The target is a DUF2605 domain-containing protein from Cyanophyceae, or possibly one domain of it: MAPAPSLPDPAGALLEEILVPLLQDYAESFDRGLLLLDHCPEAVMAATEQAELRLRLDEARRSLAAARALRAAAPSPMGLAMETITPWHRLVVEVWSLSARLRAVGIRP

The starting binder was a 115-residue nanobody (VHH): QVQLVESGGALVQPGGSLRLSCAASGFTVSNASVRWYRQAPGKEREWVAGMLRNGLMPSYEDSVKGRFTISRDDARNTVYLQMNSLKPEDTAVYYCNVEGDDDYWGQGTQVTVSS

Structure prediction before any mutation:
């Protein structure tokens, strides 16, 4: 199952300590965004905008899961490029904004 | 019981600076994503800045980028918003918010930017 152990790589271990919780935060935020959309009235966000955001969240969730699986299978720690992370983080900000808009009309799923 | 207390709001002139604080008790700020929102009179509460667990990936609403900085001090269990180059449109009550099983908000702190 696992490759043979090697000496700890301090840079690689630190990379894992940062990336694992970061990717978990993104996964939770994408799931949160989909939940928010399930309760989002058209008065807050038009149906076409909701459909577009849902598609982007679904794609991001799948690409994040694939990246997490690839990293879990790697024999040594691997990083992620910022061009991969940047669009995920923009979605998190969109989820934060949607959450506040829904809260303003009393929706907190 | 989670408690958030914002402080540091004041009356300042345009171009001035303020640092807002959000002191937390009942949870550890590094274990949560933290956010600042603001609400001007007659307007909806809008997101201003946020960061993920452990202070990762600070991000900002476009109109405050380069002027505001979110940070945290884990030893004091406190989140900060440093606000520079303040403008009249920054006038608002500022709230910190943490995501948990419930939404937790402080009482807000008033920032007024006026000559």
């Amino acid at each position: 199952m696992a490759p043979a152990p090697s000496l700890p790589d301090p840079a690689g271990a630190l990379l894992e300590e940062i990336l694992v919780p970061l990717l978990q935060d993104y996964a939770e935020s994408f799931d949160r965004g989909l939940l928010l959309l399930d309760h989002c009235p058209e008065a807050v966000m038009a149906a076409t905008e909701q459909a577009e955001l849902r598609l982007r969240l679904d794609e991001a969730r799948r690409s994040l899961a694939a990246a997490r699986a690839l990293r879990a299978a790697a024999p040594s720690p691997m990083g992620l490029a910022m061009e991969t992370i940047t669009p995920w983080h923009r979605l998190v900000v969109e989820v934060w904004s949607l959450s506040a808009r829904l809260r303003a009309v009393g929706i907190r799923p | 019981q989670v408690q958030l207390v914002e402080s540091g709001g004041a009356l300042v002139q345009p171009g001035g600076s303020l640092r807002l604080s959000c002191a937390a008790s009942g949870f550890t700020v590094s274990n949560a994503s933290v956010r600042w929102y603001r609400q001007a009179p007659g307007k909806e509460r809008e997101w201003v800045a946020g960061m993920l667990r452990n202070g990762l990936m600070p991000s900002y609403e476009d109109s405050v980028k380069g002027r505001f900085t979110i940070s945290r001090d884990d030893a004091r269990n406190t989140v900060y918003l440093q606000m520079n180059s303040l403008k009249p449109e920054d006038t608002a009550v500022y709230y910190c918010n943490v995501e948990g099983d419930d939404d937790y908000w402080g009482q807000g702190t008033q920032v007024t930017v006026s000559s």

The site lay on a mostly helical face of the target, where nonpolar and aromatic residues such as Leu22, Tyr26 and Trp96 sat near the acidic Asp25 and Glu28. The nanobody's CDR2 loop reached the target's Leu22, Asp25, Tyr26, Glu28, His89 and Trp96. Arg35 in CDR1 and the framework residues Tyr37 and Trp47 also met the target's Trp96. Numbering is sequential along each chain and follows no antibody scheme.

All structures and outcomes here were predicted by computer, and none was measured. Mutations were always in the binder, and each variant was built on and compared with the incumbent, the best design up to that point.

## Variant 1: L52W + M57E

Both mutations fell in CDR2. Leu52 had rested against the target's Asp25, Tyr26, His89 and Trp96, while Met57 touched the target's His89 and hydrogen-bonded to it through the backbone. The pair was predicted to be very harmful, and no reliable binding arrangement emerged. The bulk of tryptophan, the charge of glutamate or both may have been responsible.

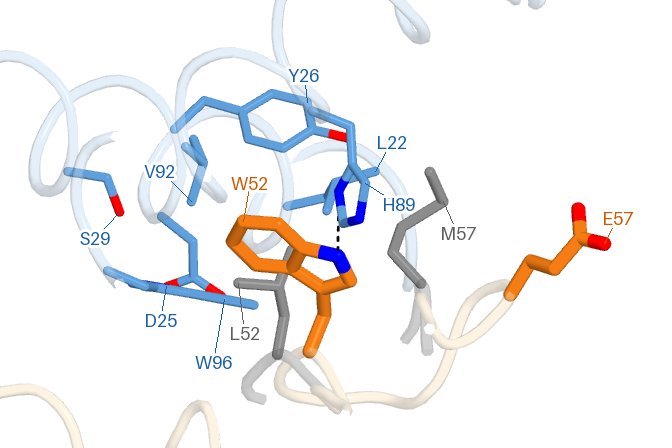
L52W + M57E near the target's Tyr26, His89 and Trp96, with old side chains in gray, new ones in orange and target residues in blue. In every panel, a dashed line is a polar contact in that particular model; the description keeps to bonds found in a majority of the models.

## Variant 2: L52H + N54M

Histidine replaced Leu52 in the same cluster, and methionine replaced Asn54, a CDR2 residue that only grazed the target's Pro21. This combination was predicted to be harmful. His52 gained the target's Leu22 and a hydrogen bond to Asp25 but lost His89, while Met54 settled against Pro21. A polar ring may have suited the cluster poorly, though neither mutation was tested alone.

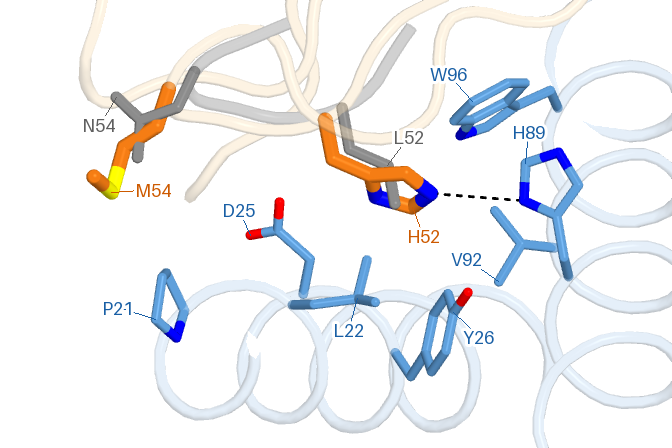
L52H + N54M beside the target's Pro21, Leu22, Asp25 and Trp96.

## Variant 3: G50N + R53V

In CDR2, Gly50 had scarcely touched the target's Trp96, and Arg53 had formed salt bridges with the target's Asp25 and Glu28. The prediction for the pair was strongly harmful, with no dependable placement on the target. Valine could not supply those salt bridges, and asparagine added bulk beside Trp96, so either could have contributed.

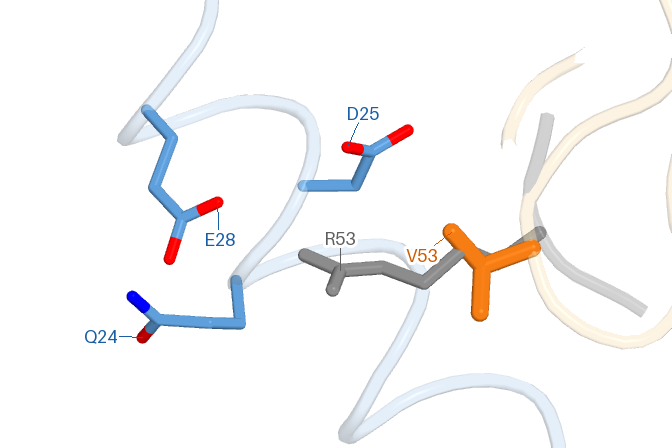
R53V with the target's Gln24, Asp25 and Glu28.

## Variant 4: N54S

Asn54, with its faint contact to the target's Pro21, was shortened to serine. The mutation was predicted to be very helpful, and this variant became the incumbent. Ser54 packed against Pro21 and hydrogen-bonded to the target's Asp25 through both side chain and backbone. The binder's Arg53 gave up its salt bridge and packing with Asp25. The small hydroxyl side chain probably let the loop meet this carboxylate more comfortably.

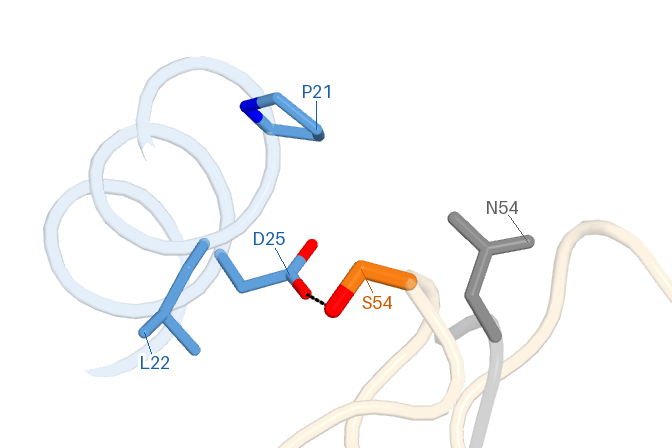
N54S beside the target's Pro21, Leu22 and Asp25.

## Variant 5: L52M + S54H

In the new incumbent, Leu52 touched the target's Asp25, Tyr26 and Trp96, and Ser54 held Pro21 and Asp25. Changing both was predicted to be harmful. Met52 additionally reached the target's Leu22 and His89, but His54 kept no lasting contact, and the binder's Arg53 switched its salt bridge from Glu28 to Asp25. Losing serine's hydrogen bonds may have outweighed the wider packing.

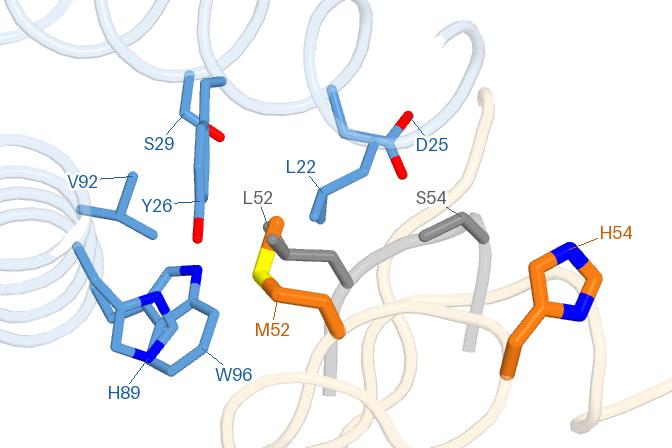
L52M + S54H among the target's Leu22, Asp25, Tyr26, His89 and Trp96.

## Variant 6: M57V

Met57 now lay against the target's Leu22 and Ile85, with its backbone hydrogen-bonded to His89. Valine here was predicted to be harmful. It touched Leu22 and His89 but lost Ile85 and the hydrogen bond. A short, branched side chain probably could not span this surface as flexible methionine did.

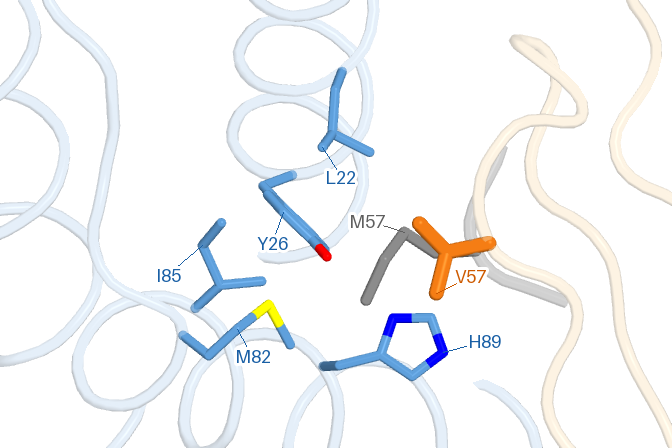
M57V near the target's Leu22, Ile85 and His89.

## Variant 7: G50S + L52I

Gly50, at the edge of the target's Trp96, became serine, and Leu52, against Asp25, Tyr26 and Trp96, became isoleucine. Together they were predicted to be severely harmful, and the complex could not be modelled with confidence. Even these modest changes may have crowded the interface, one by adding a side chain and the other by moving a branch nearer the backbone.

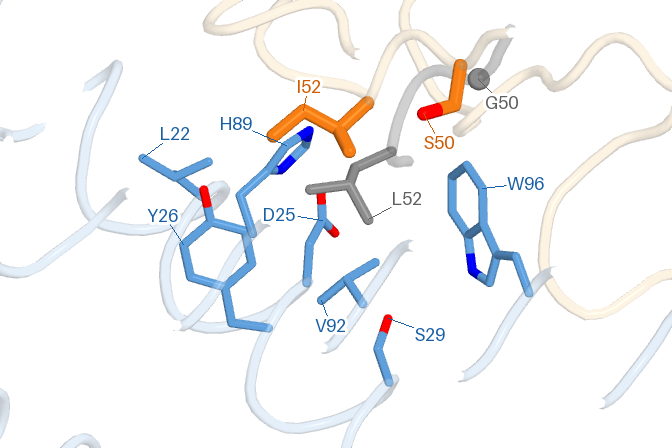
G50S + L52I with the target's Asp25, Tyr26, Val92 and Trp96.

## Variant 8: S33E

Ser33 in CDR1 had only brushed the target's Trp96. Glutamate was predicted to be harmless but no real improvement, so the incumbent stayed. Glu33 made a hydrogen bond to Trp96, whose benefit may have been offset by the cost of drawing a charged group away from water.

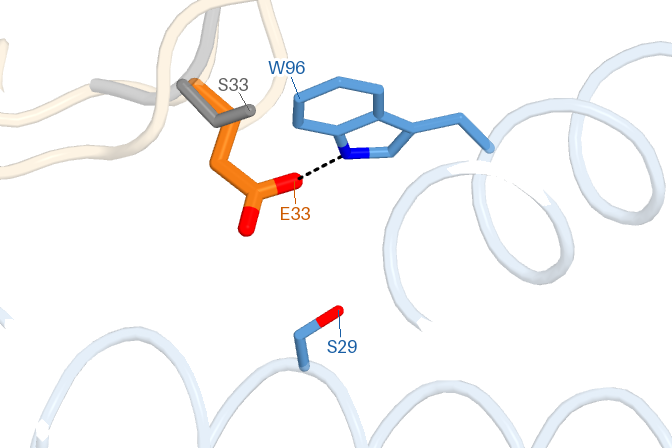
S33E near the target's Ser29 and Trp96.

## Variant 9: G50L

Gly50, barely in reach of the target's Trp96, was changed on its own to leucine. The result was predicted to be very harmful. Leu50 packed against Trp96, as did the binder's Glu99, but the binder's Trp47 lost its contact with that ring. The added side chain seemed to disrupt existing packing, suggesting that the space left by glycine was useful.

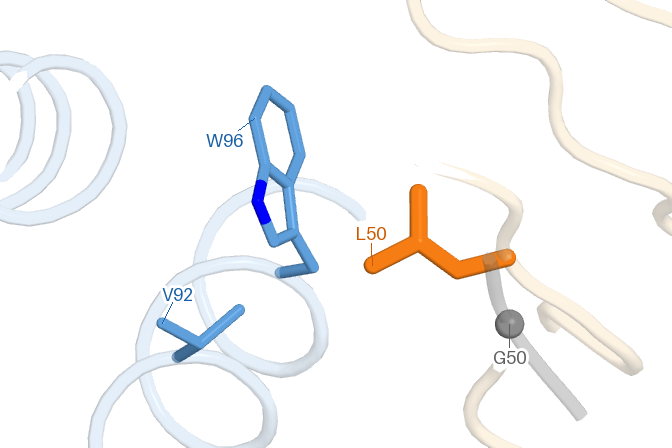
G50L beside the target's Val92 and Trp96.

## Variant 10: S54D

Aspartate replaced Ser54, which had touched the target's Pro21 and hydrogen-bonded to Asp25. This was predicted to be highly harmful. Asp54 held no stable contact, although the binder's Arg53 regained its salt bridge with Asp25. The likely cause was that a hydrogen-bond donor had given way to a negative charge facing another negative charge.

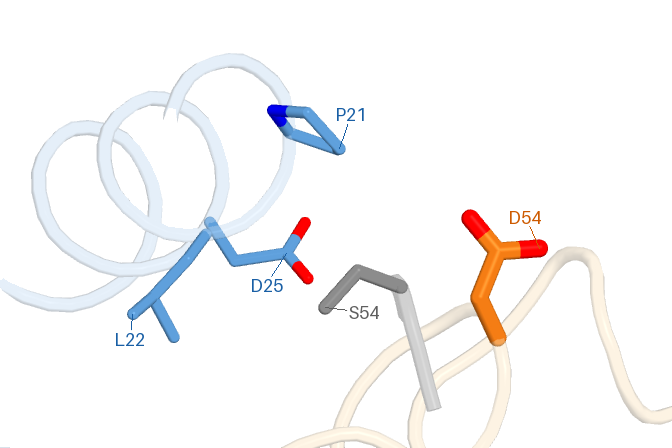
S54D with the target's Pro21, Leu22 and Asp25.

## Variant 11: G50M

Methionine was next placed at Gly50, on the fringe of the target's Trp96. It was predicted to be strongly harmful and yielded no trustworthy model of the complex. With both leucine and the more flexible methionine faring badly alone, this position appeared to have little room for a side chain.

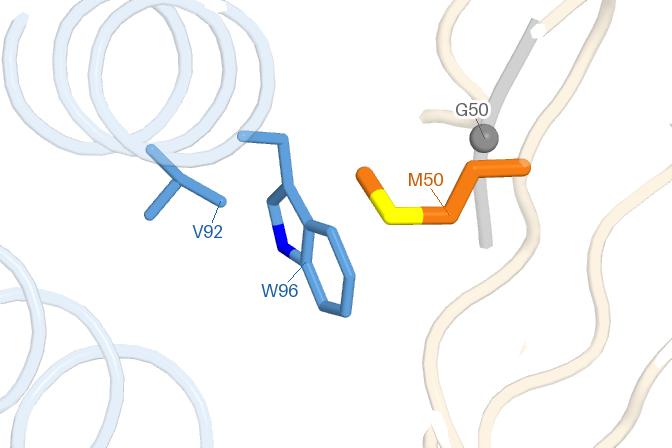
G50M next to the target's Val92 and Trp96.

## Variant 12: S54D + E99L

Ser54, partner of the target's Pro21 and Asp25, again became aspartate. In CDR3, leucine replaced Glu99, which had formed a salt bridge with the target's Arg32. The pair was predicted to be very harmful. Asp54 hardly reached Pro21, and Leu99 found no consistent partner. Because S54D had been very harmful alone, this variant said little about E99L.

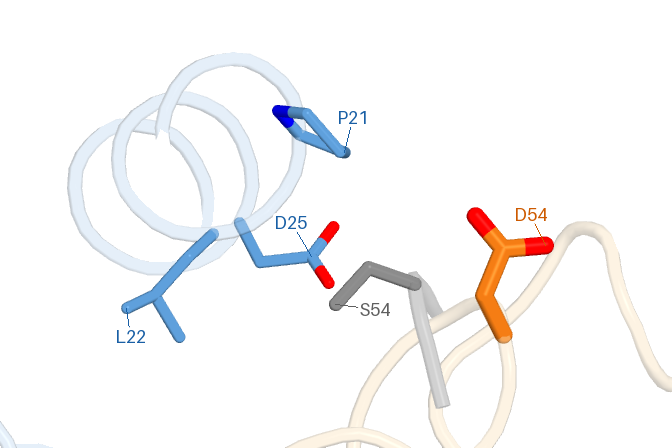
S54D facing the target's Pro21, Leu22 and Asp25.

## Variant 13: L52F

Leu52, against the target's Asp25, Tyr26 and Trp96, became phenylalanine. This mutation was predicted to be helpful and joined N54S in the incumbent. Phe52 kept those neighbors and added the target's Leu22, His89 and Val92. In the binder, Ser54 lost its Pro21 contact, and both Ser54 and Met57 lost a backbone hydrogen bond. A flat, nonpolar ring apparently filled this aromatic-lined hollow well enough to repay those losses.

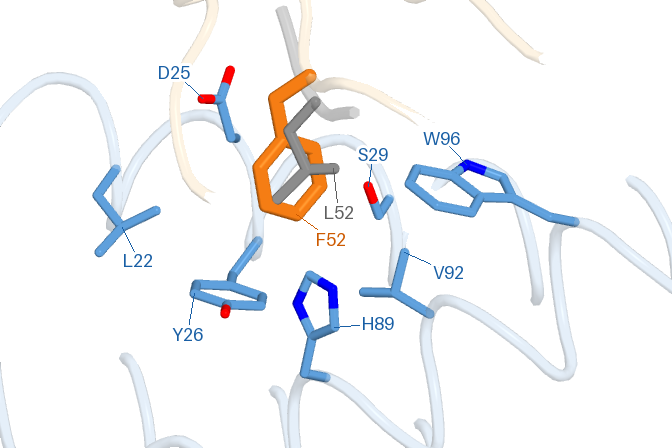
L52F amid the target's Leu22, Asp25, Tyr26, His89, Val92 and Trp96.

## Variant 14: L56N + D103S

Leu56 in CDR2 had covered the target's Ile18 and Leu22. Asp103 in CDR3 had made a salt bridge with the target's Arg32 and a backbone hydrogen bond to Arg108. Replacing both was predicted to be severely harmful. Asn56 exchanged the packing for a hydrogen bond to the backbone of Ile18, and Ser103 lost steady contact. Either the lost nonpolar cover or the lost charge pair could have explained the decline.

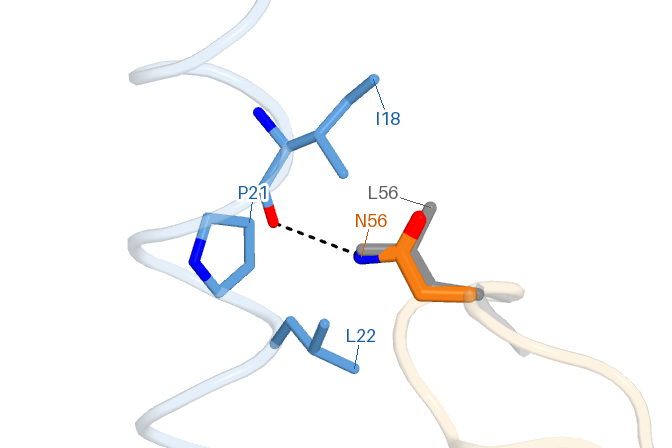
L56N near the target's Ile18, Pro21 and Leu22.

## Variant 15: R53K + E99L

Arg53 had formed a salt bridge with the target's Glu28, while Glu99 both packed and paired charges with the target's Arg32. The two mutations together were predicted to be helpful, and both were carried forward. Lys53 preserved the salt bridge, Leu99 kept only the packing on Arg32, and the binder's Arg45 gained the target's Ala100. The contacts did not clearly explain the improvement, and neither mutation could be credited alone.

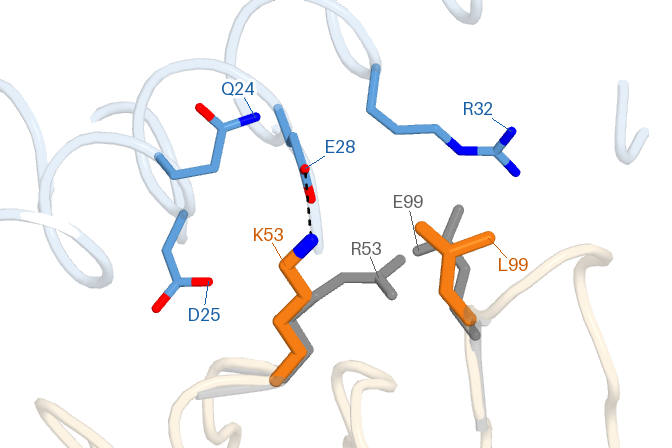
R53K + E99L with the target's Asp25, Glu28 and Arg32.

## Variant 16: F52N

Asparagine replaced Phe52, which had spanned the target's Leu22, Asp25, Tyr26, His89, Val92 and Trp96. The prediction was strongly harmful. Asn52 retained only Asp25 and Trp96, and the binder's Ser54 recovered its Pro21 contact and backbone hydrogen bond without rescuing the design. A small polar amide probably left the hollow underfilled.

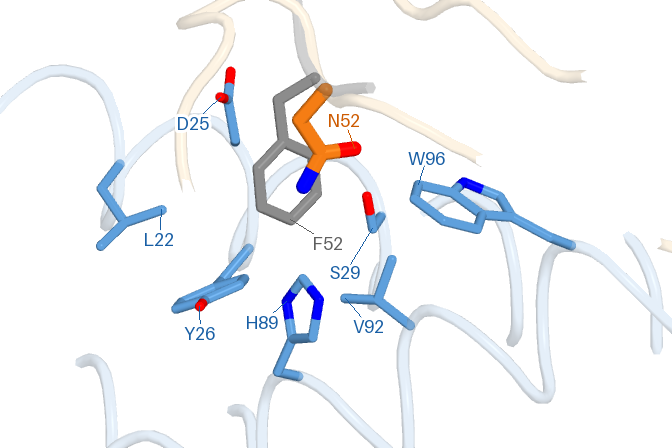
F52N among the target's Leu22, Asp25, Tyr26, His89, Val92 and Trp96.

## Variant 17: D102Y

Asp102 in CDR3 had formed a salt bridge with Arg108, in a loop of the target. Tyrosine was predicted to be harmless, with no clear gain, and was not kept. Tyr102 packed against Arg108 and hydrogen-bonded to it, apparently an even trade for the charge pair.

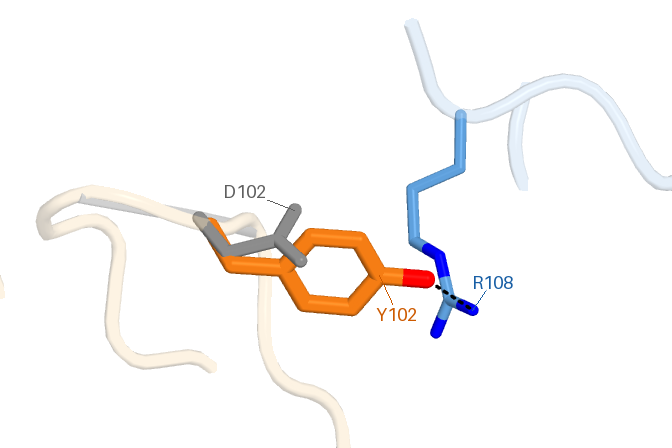
D102Y beside the target's Arg108.

## Variant 18: R35Y

Arg35 in CDR1 had lain against the target's Trp96. Tyrosine in its place was predicted to be very harmful. Tyr35 packed on Trp96 and added a hydrogen bond, but the binder's Tyr37 lost its own packing there. The rigid ring may have crowded its neighbor, and it removed any attraction between arginine's positive charge and the tryptophan ring.

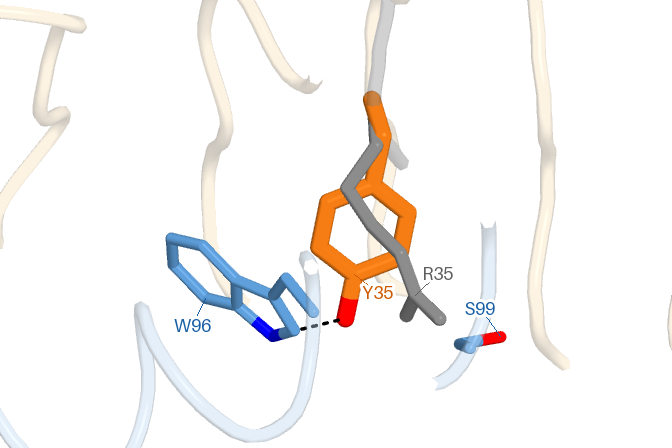
R35Y with the target's Trp96 and Ser99.

## The final design and the target's preferences

The best design overall was variant 15, carrying L52F + R53K + N54S + E99L. It had a confidently modelled interface and was predicted to be much better than the starting nanobody.

Its sequence was: QVQLVESGGALVQPGGSLRLSCAASGFTVSNASVRWYRQAPGKEREWVAGMFKSGLMPSYEDSVKGRFTISRDDARNTVYLQMNSLKPEDTAVYYCNVLGDDDYWGQGTQVTVSS

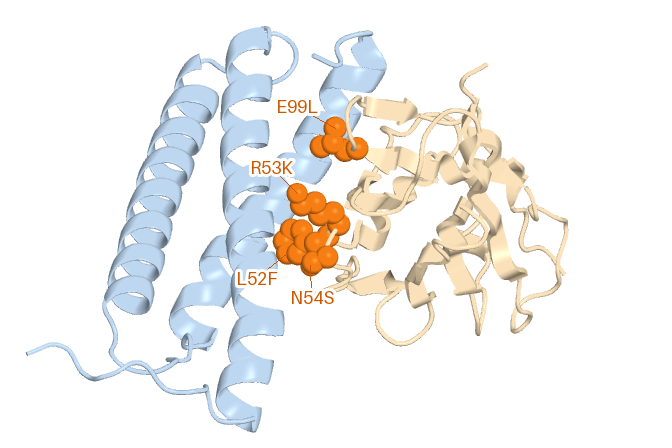
The whole final complex, with the target in pale blue, the binder in pale orange and the side chains that differ from the start as orange spheres.

The predictions favored a binder that fitted closely around the target's Trp96. Arg35, Tyr37 and Trp47 lay against that residue, while Phe52 filled the hollow it formed with Leu22, Tyr26, His89 and Val92. Position 52 did best with a nonpolar aromatic ring and position 50 with glycine. Nearby, the favored design kept nonpolar Leu56 over the target's Ile18 and Leu22, and long, flexible Met57 over Leu22 and His89.

On the polar side, the predictions favored small, neutral Ser54 hydrogen-bonding to the target's Asp25. The best design also set Lys53 against Glu28, and Leu99 and Asp103 against Arg32, although none of these positions was varied alone. Binder positions 33 and 102 tolerated the substitutions tried.

The changes to avoid, by these predictions, were added bulk at binder position 50, a small polar residue at 52, a negative charge at 54, valine at 57 and tyrosine at 35. A new contact was not enough in itself, particularly when it cost a neighbor its packing on the target's Trp96.